The target is a DUF2591 domain-containing protein from Pseudomonadota, and the binder is a nanobody. The site combines a largely hydrophobic patch on the target's helices with neighbouring loops and a short strand. Every structure and binding outcome here is a computational prediction, and none comes from an experiment.

Target sequence: MKSVNTRDLVGAALDWAVAMCEGLEPTITEGRRIWIGSKRPFDPSVSWADAGPIIAREAIGIRRHAGSHLWFAMRSADMGNGQTVDWAEHTVSGGKRYGGHSYQVHKRQQRFDGHTALIAAMRCWVGTKLGPTVEVPAVLI

Starting nanobody: QVQLQESGGGLVQAGGSLRLSCAASGSISDFVYAGWYRQAPGKQREFVAISYIKKLDYAGSVKGRFTISRDNAKNTVYLQMNSLEPEDTAVYYCNVRKDGVQYWGQGTQVTVSA

Predicted starting complex, target first:
Amino acid sequence: MKSVNTRDLVGAALDWAVAMCEGLEPTITEGRRIWIGSKRPFDPSVSWADAGPIIAREAIGIRRHAGSHLWFAMRSADMGNGQTVDWAEHTVSGGKRYGGHSYQVHKRQQRFDGHTALIAAMRCWVGTKLGPTVEVPAVLI
Amino acid sequence: QVQLQESGGGLVQAGGSLRLSCAASGSISDFVYAGWYRQAPGKQREFVAISYIKKLDYAGSVKGRFTISRDNAKNTVYLQMNSLEPEDTAVYYCNVRKDGVQYWGQGTQVTVSA
Repeated sequence: MKSVNTRDLVGAALDWAVAMCEGLEPTITEGRRIWIGSKRPFDPSVSWADAGPIIAREAIGIRRHAGSHLWFAMRSADMGNGQTVDWAEHTVSGGKRYGGHSYQVHKRQQRFDGHTALIAAMRCWVGTKLGPTVEVPAVLI
Repeated sequence: QVQLQESGGGLVQAGGSLRLSCAASGSISDFVYAGWYRQAPGKQREFVAISYIKKLDYAGSVKGRFTISRDNAKNTVYLQMNSLEPEDTAVYYCNVRKDGVQYWGQGTQVTVSA
């Protein structure tokens, strides 16, 4: 496994991460394509058939920037809140210990972008479930 | 908000076994991801074992010796550590992820003596 930023996910790595968020059992084929069991490919980063049910269920809003090749996505539940939840990861490193109890303040970003509508939308879903980083198989990077 | 409490660390001789527990406040069935990490003195925190809902993976150095598991009824994630080696000496951390937020425990010390 390799830790990657959710905002950098693309292709099979993004498809795999979405499968994990959906509670599926993906396998990686020789073409670095994600399959669900032996039955079908699963590539929501490029397939509306795979992505559409997720987008509809989670009410993911998608918009293209005027005058730009970029798309962005945000869940409708996150629209109109007017606030970004600040978050920070506190780690124990260099012999420092976090004493007695543990909590983390996390900056939650609600808007995700991508070169396609589906990339933006699927990054949005992965970020919503797993946060700013994700563990993915190193072979997909 | 989720709080994690690790337990089960301690001092053990090489070849021995320990079972780490990570008890979570809140339902573990909501966690897409649970994992164990470790940090030895002077080193960066490293991946040990991870559990997505239906998929497990391990660091190469612990594969076949360590087993991650979940008990949803007890709201607990486990790490069974067998055939322990001095190189396994570290502070072990539990990590879970819920609703885009990543939670870490305070850590439990594991010391493996020769």

Numbering runs sequentially along each chain, not by an antibody scheme. In the starting model, the binder's Y52 rests against target W16, M20 and L130. Binder R97 forms a salt bridge with target E135, while G100 and Q102, also in CDR3, hydrogen-bond to the target's backbone. Each step edits the parent, meaning the best design so far.

## Step 1: Positions 52 and 98

Changing Y to W at position 52 in CDR2 and K to Q at position 98 in CDR3 has a positive predicted effect. Tryptophan covers target W16, M20 and L130 as tyrosine did, but loses the hydrogen bond to the backbone of target E135. Residue 98 only grazes target K129 before and after, though removing its positive charge may ease repulsion. Neither edit can be credited alone, and both carry forward.

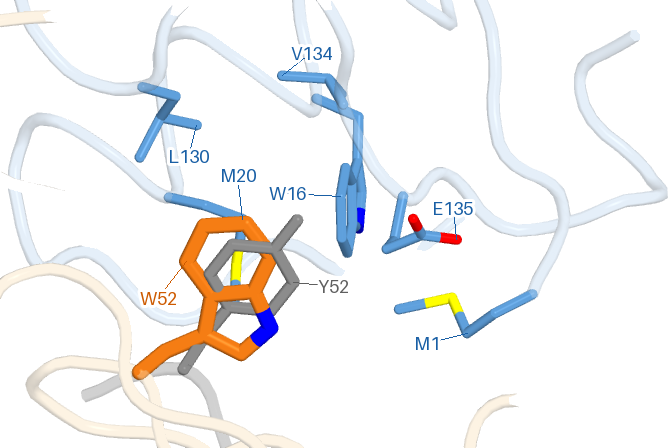
Y to W at position 52, with the old side chain gray, the new one orange and target residues, including W16, M20 and L130, blue. In every panel, a dashed line is a polar contact in that particular model; a bond that most other predictions lack is treated as absent in the text.

## Step 2: Positions 99 and 101

With D to P at position 99 and V to I at position 101, the nanobody is predicted to bind far more weakly. In the parent, both CDR3 residues brush target R108, and D99 also skims target T128 and K129. The variant cannot be placed reliably. Proline may distort the backbone beside binder G100, although isoleucine could contribute too. The parent stays.

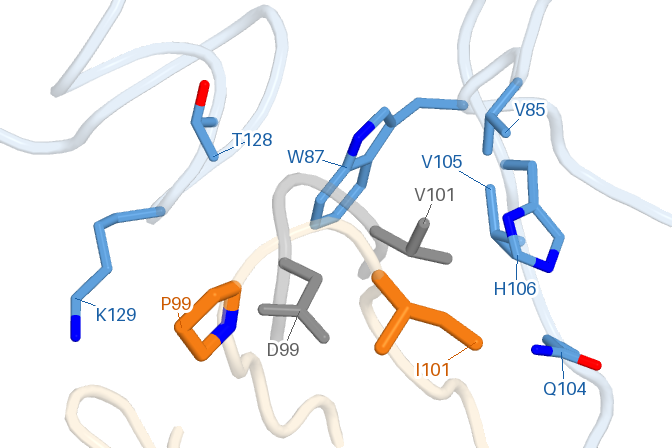
D to P at position 99 and V to I at position 101, with target V105, H106, T128 and K129.

## Step 3: Position 57

The single edit D to A at position 57 has a strongly negative predicted effect. This CDR2 aspartate lies against target M1, and the alanine variant has no dependable binding pose. The M1 contact does not explain so large a loss in this parent, and the edit is dropped.

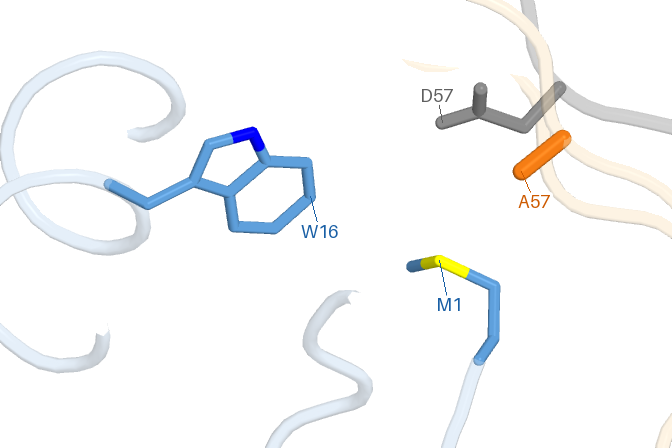
D to A at position 57, with target M1 and W16.

## Step 4: Position 33

After Y to F at position 33 in CDR1, the design is predicted to bind more tightly. Both rings lean on target L130, and shedding the hydroxyl plausibly suits that nonpolar neighbour. Binder V32 also regains a contact with target L130 that it lost in step 1, and binder D99 adds a backbone hydrogen bond to target R108. This becomes the parent.

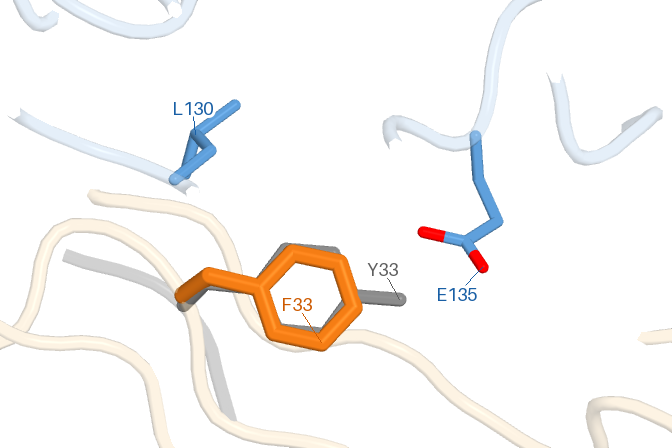
Y to F at position 33, with target L130 and E135.

## Step 5: Positions 57 and 103

Pairing D to N at position 57 with Y to R at position 103 gives weaker predicted binding. Asparagine keeps the contact with target M1, but in CDR3, arginine finds no stable partner where tyrosine met target V105. Binder D99 and V101 both lose their hold on target R108, although binder K55 gains contacts with target E25 and P26. The cost may lie in a loosened CDR3, and neither edit is kept.

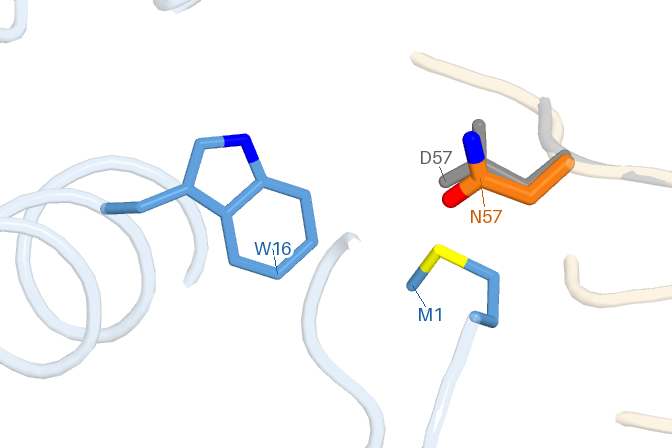
D to N at position 57, with target M1 and W16.

## Step 6: Positions 53 and 101

The predicted effect of I to T at position 53 and V to P at position 101 is strongly negative. In the parent, I53 of CDR2 sits against target G23, and V101 against target R108. The variant has no convincing placement. Threonine offers less nonpolar surface, and proline could bend CDR3 between its hydrogen-bonding G100 and Q102, so either might be responsible. Both are discarded.

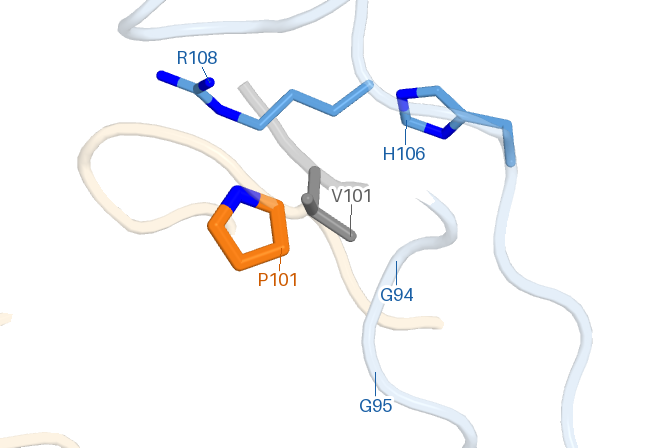
V to P at position 101, with the variant laid onto the parent's pose beside target H106 and R108.

## Step 7: Positions 53 and 97

A variant with I to L at position 53 and R to V at position 97 is predicted to bind much more weakly. The parent's R97 lies along target L130, hydrogen-bonds to the backbone of target T133 and pairs with target E135. Valine can make neither polar interaction, a likely reason that no reliable pose emerges, though leucine may also fit differently at target G23. The parent is unchanged.

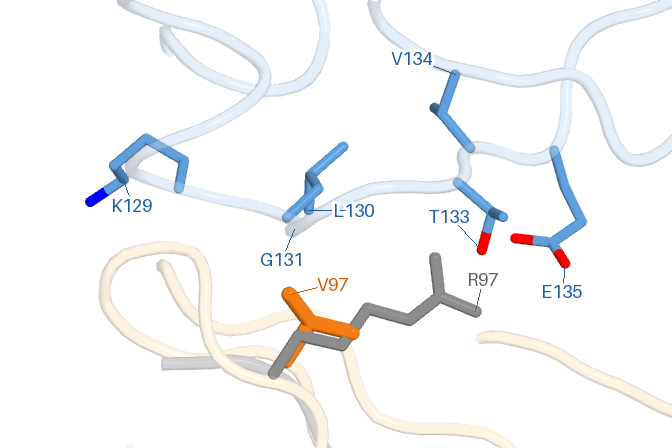
R to V at position 97, with the variant overlaid on the parent's pose near target L130, T133 and E135.

## Step 8: Positions 32 and 53

Changing V to G at position 32 and I to A at position 53 sharply weakens predicted binding. The CDR1 valine touches target K129 and L130, and the isoleucine covers target G23. Trimming both presumably removes useful hydrophobic packing, but the variant's pose is too uncertain to tell. Neither edit survives.

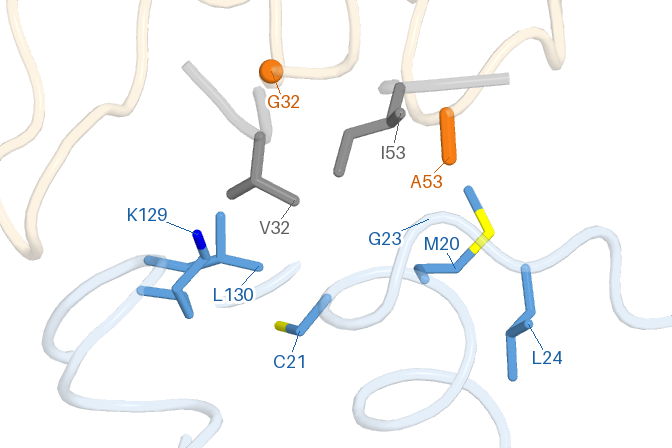
V to G at position 32 and I to A at position 53, with target G23, K129 and L130.

## Step 9: Positions 52 and 57

With W to Y at position 52 and D to A at position 57, the nanobody is predicted to bind more tightly. Tyrosine keeps the contacts with target W16, M20 and L130 and restores the hydrogen bond to the backbone of target E135. Alanine touches target M1 as aspartate did, now joined by binder I50, while binder F33 leaves target L130.

The same alanine was strongly unfavorable in step 3, when the binder carried W52 and Y33. Its effect therefore appears to depend on the surrounding residues, though this step cannot divide the gain between its edits. Both carry forward.

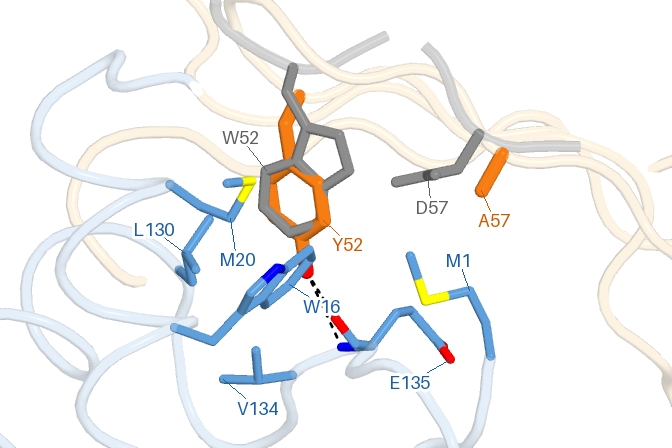
W to Y at position 52 and D to A at position 57, with target M1, W16, M20, L130 and E135.

## Step 10: Position 52

On its own, Y to E at position 52 has a large negative predicted effect. No trustworthy pose remains. Glutamate would bring a charge to the hydrophobic patch that tyrosine covers, near the like charge of target E135, which probably explains the loss. Tyrosine stays.

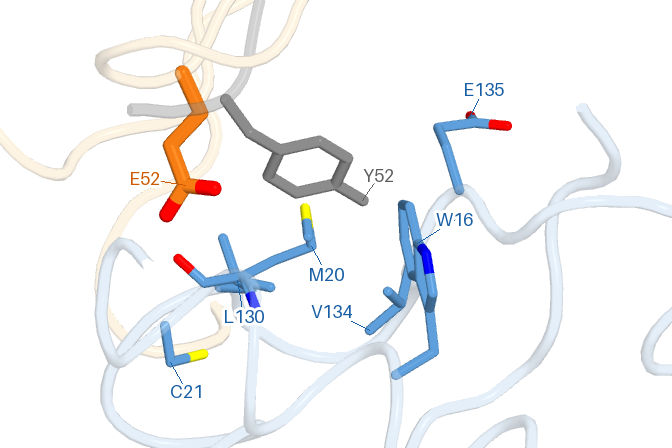
Y to E at position 52, with the variant laid onto the parent's pose among target W16, M20, L130 and E135.

## Step 11: Positions 53 and 100

Combining I to T at position 53 with G to D at position 100 makes predicted binding far weaker. The parent's G100 forms backbone-to-backbone hydrogen bonds with target T128 and K129, a close approach that a side chain could obstruct. Threonine may also weaken the contact at target G23. The variant finds no clear position on the target and is set aside.

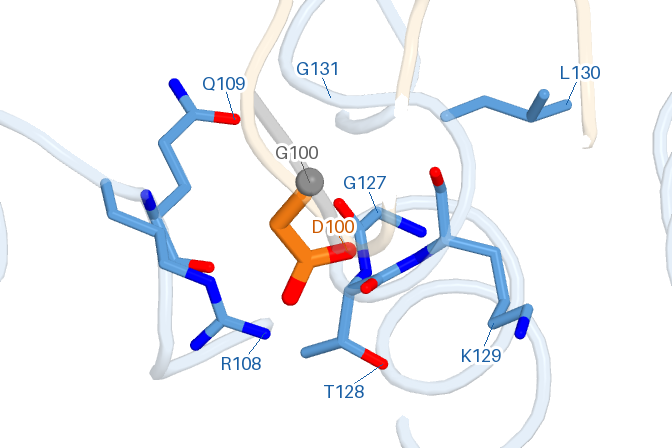
G to D at position 100, with the variant superimposed on the parent's pose near target R108, T128 and K129.

## Step 12: Positions 33 and 99

The edits F to H at position 33 and D to E at position 99 have a strongly negative predicted effect. The parent's F33 now rests against target E135, whereas the more polar histidine only skims that residue and target L130. Residue 99 loses its backbone hydrogen bond to target R108, and binder G100 loses its bond to target K129. Both loops seem less well seated, and the parent stands.

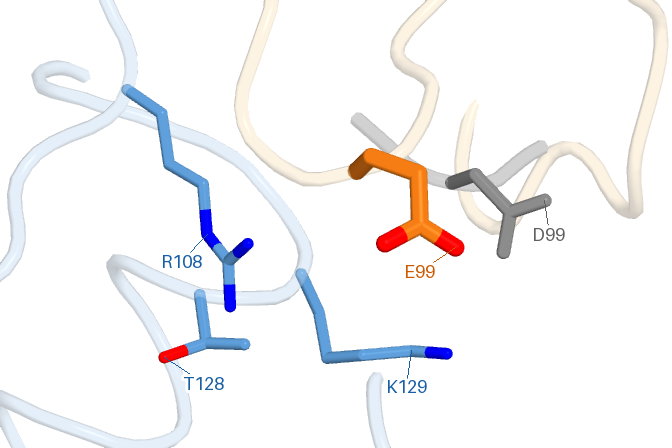
D to E at position 99, with target R108, T128 and K129.

## Step 13: Positions 52 and 97

With Y to L at position 52 and R to I at position 97, the design is predicted to bind far more weakly. It adopts a different pose, with leucine against target W71 and isoleucine against target I62. These side chains cannot supply the old hydrogen bonds or salt bridge, suggesting that hydrophobicity alone does not hold the original arrangement. The edits are dropped.

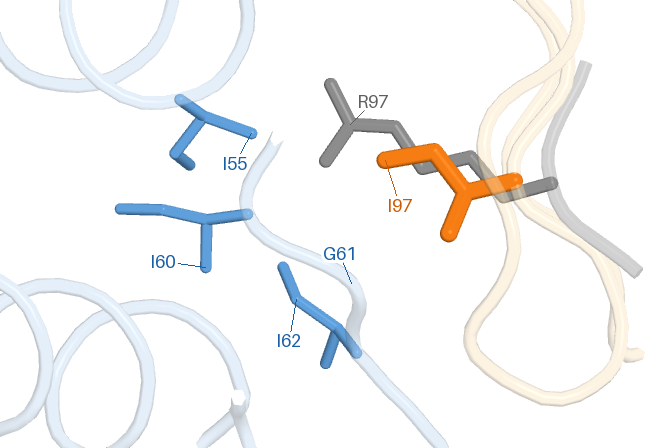
R to I at position 97, with the parent laid onto the new pose near target I55, I60 and I62.

## Step 14: Positions 33 and 52

The predicted effect of F to I at position 33 and Y to N at position 52 is large and negative. The pose shifts, and isoleucine meets target M20 and L130. Asparagine hydrogen-bonds to the backbone of target M20 and L24 but gives up tyrosine's contacts with target W16, L130 and E135. Binder I50, I53 and K54 lose contacts too. The new interactions apparently cannot replace the old, so the parent remains.

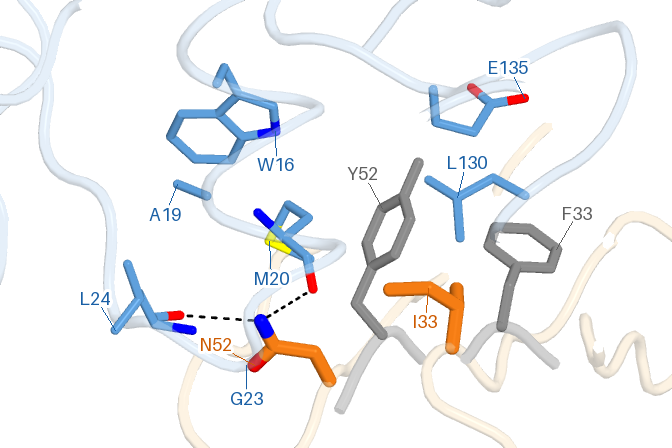
F to I at position 33 and Y to N at position 52, with target W16, M20, L24 and L130.

## Step 15: Position 52

Changing Y to V at position 52 leads to much weaker predicted binding. The variant cannot be positioned with confidence. Valine is hydrophobic, but it is probably too short to span target W16, M20 and L130, and it lacks a hydroxyl for the backbone of target E135. The edit is not kept.

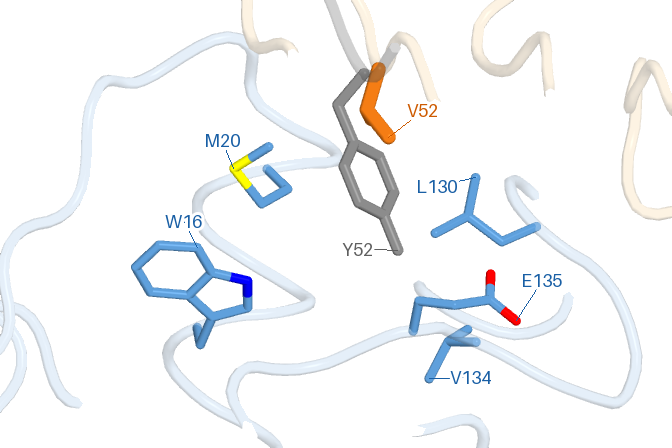
Y to V at position 52, with target W16, M20, L130 and E135.

## What this target wants

The best design is the one from step 9: QVQLQESGGGLVQAGGSLRLSCAASGSISDFVFAGWYRQAPGKQREFVAISYIKKLAYAGSVKGRFTISRDNAKNTVYLQMNSLEPEDTAVYYCNVRQDGVQYWGQGTQVTVSA

It carries Y to F at position 33, D to A at position 57 and K to Q at position 98. It is predicted to bind far more tightly than the starting nanobody, with a confidently modelled interface.

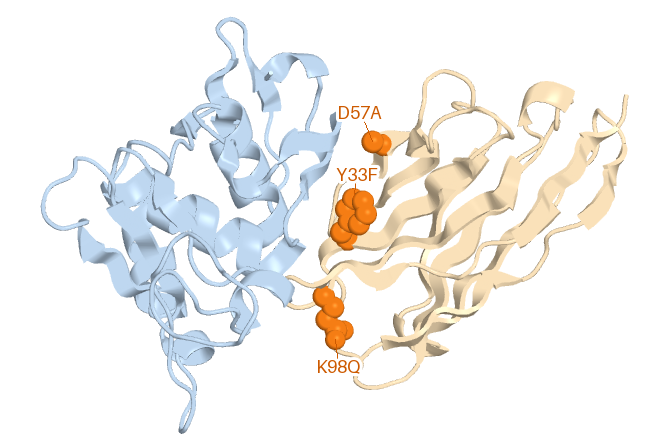
The final complex, with the target pale blue, the binder pale orange and side chains that differ from the start as orange spheres.

The predictions favor a large aromatic residue at binder position 52, covering target W16, M20 and L130. Tryptophan is accommodated, and tyrosine adds a hydrogen bond. Phenylalanine is preferred at position 33, the only gain traced to a single edit. Nonpolar V32 and I53 flank these rings on the binder. Its A57 and Q98 are supported only in combination with other edits, and A57 is disfavored alongside W52 and Y33.

In CDR3, the favored arrangement has R97 pairing with target E135, G100 and Q102 bonding to the target's backbone, and D99 and V101 meeting target R108.

The predictions argue against small or charged residues at position 52. On the less direct evidence of paired edits, they also discourage replacing binder R97 or G100, putting proline beside that glycine, or trimming the hydrophobic side chains at positions 32 and 53.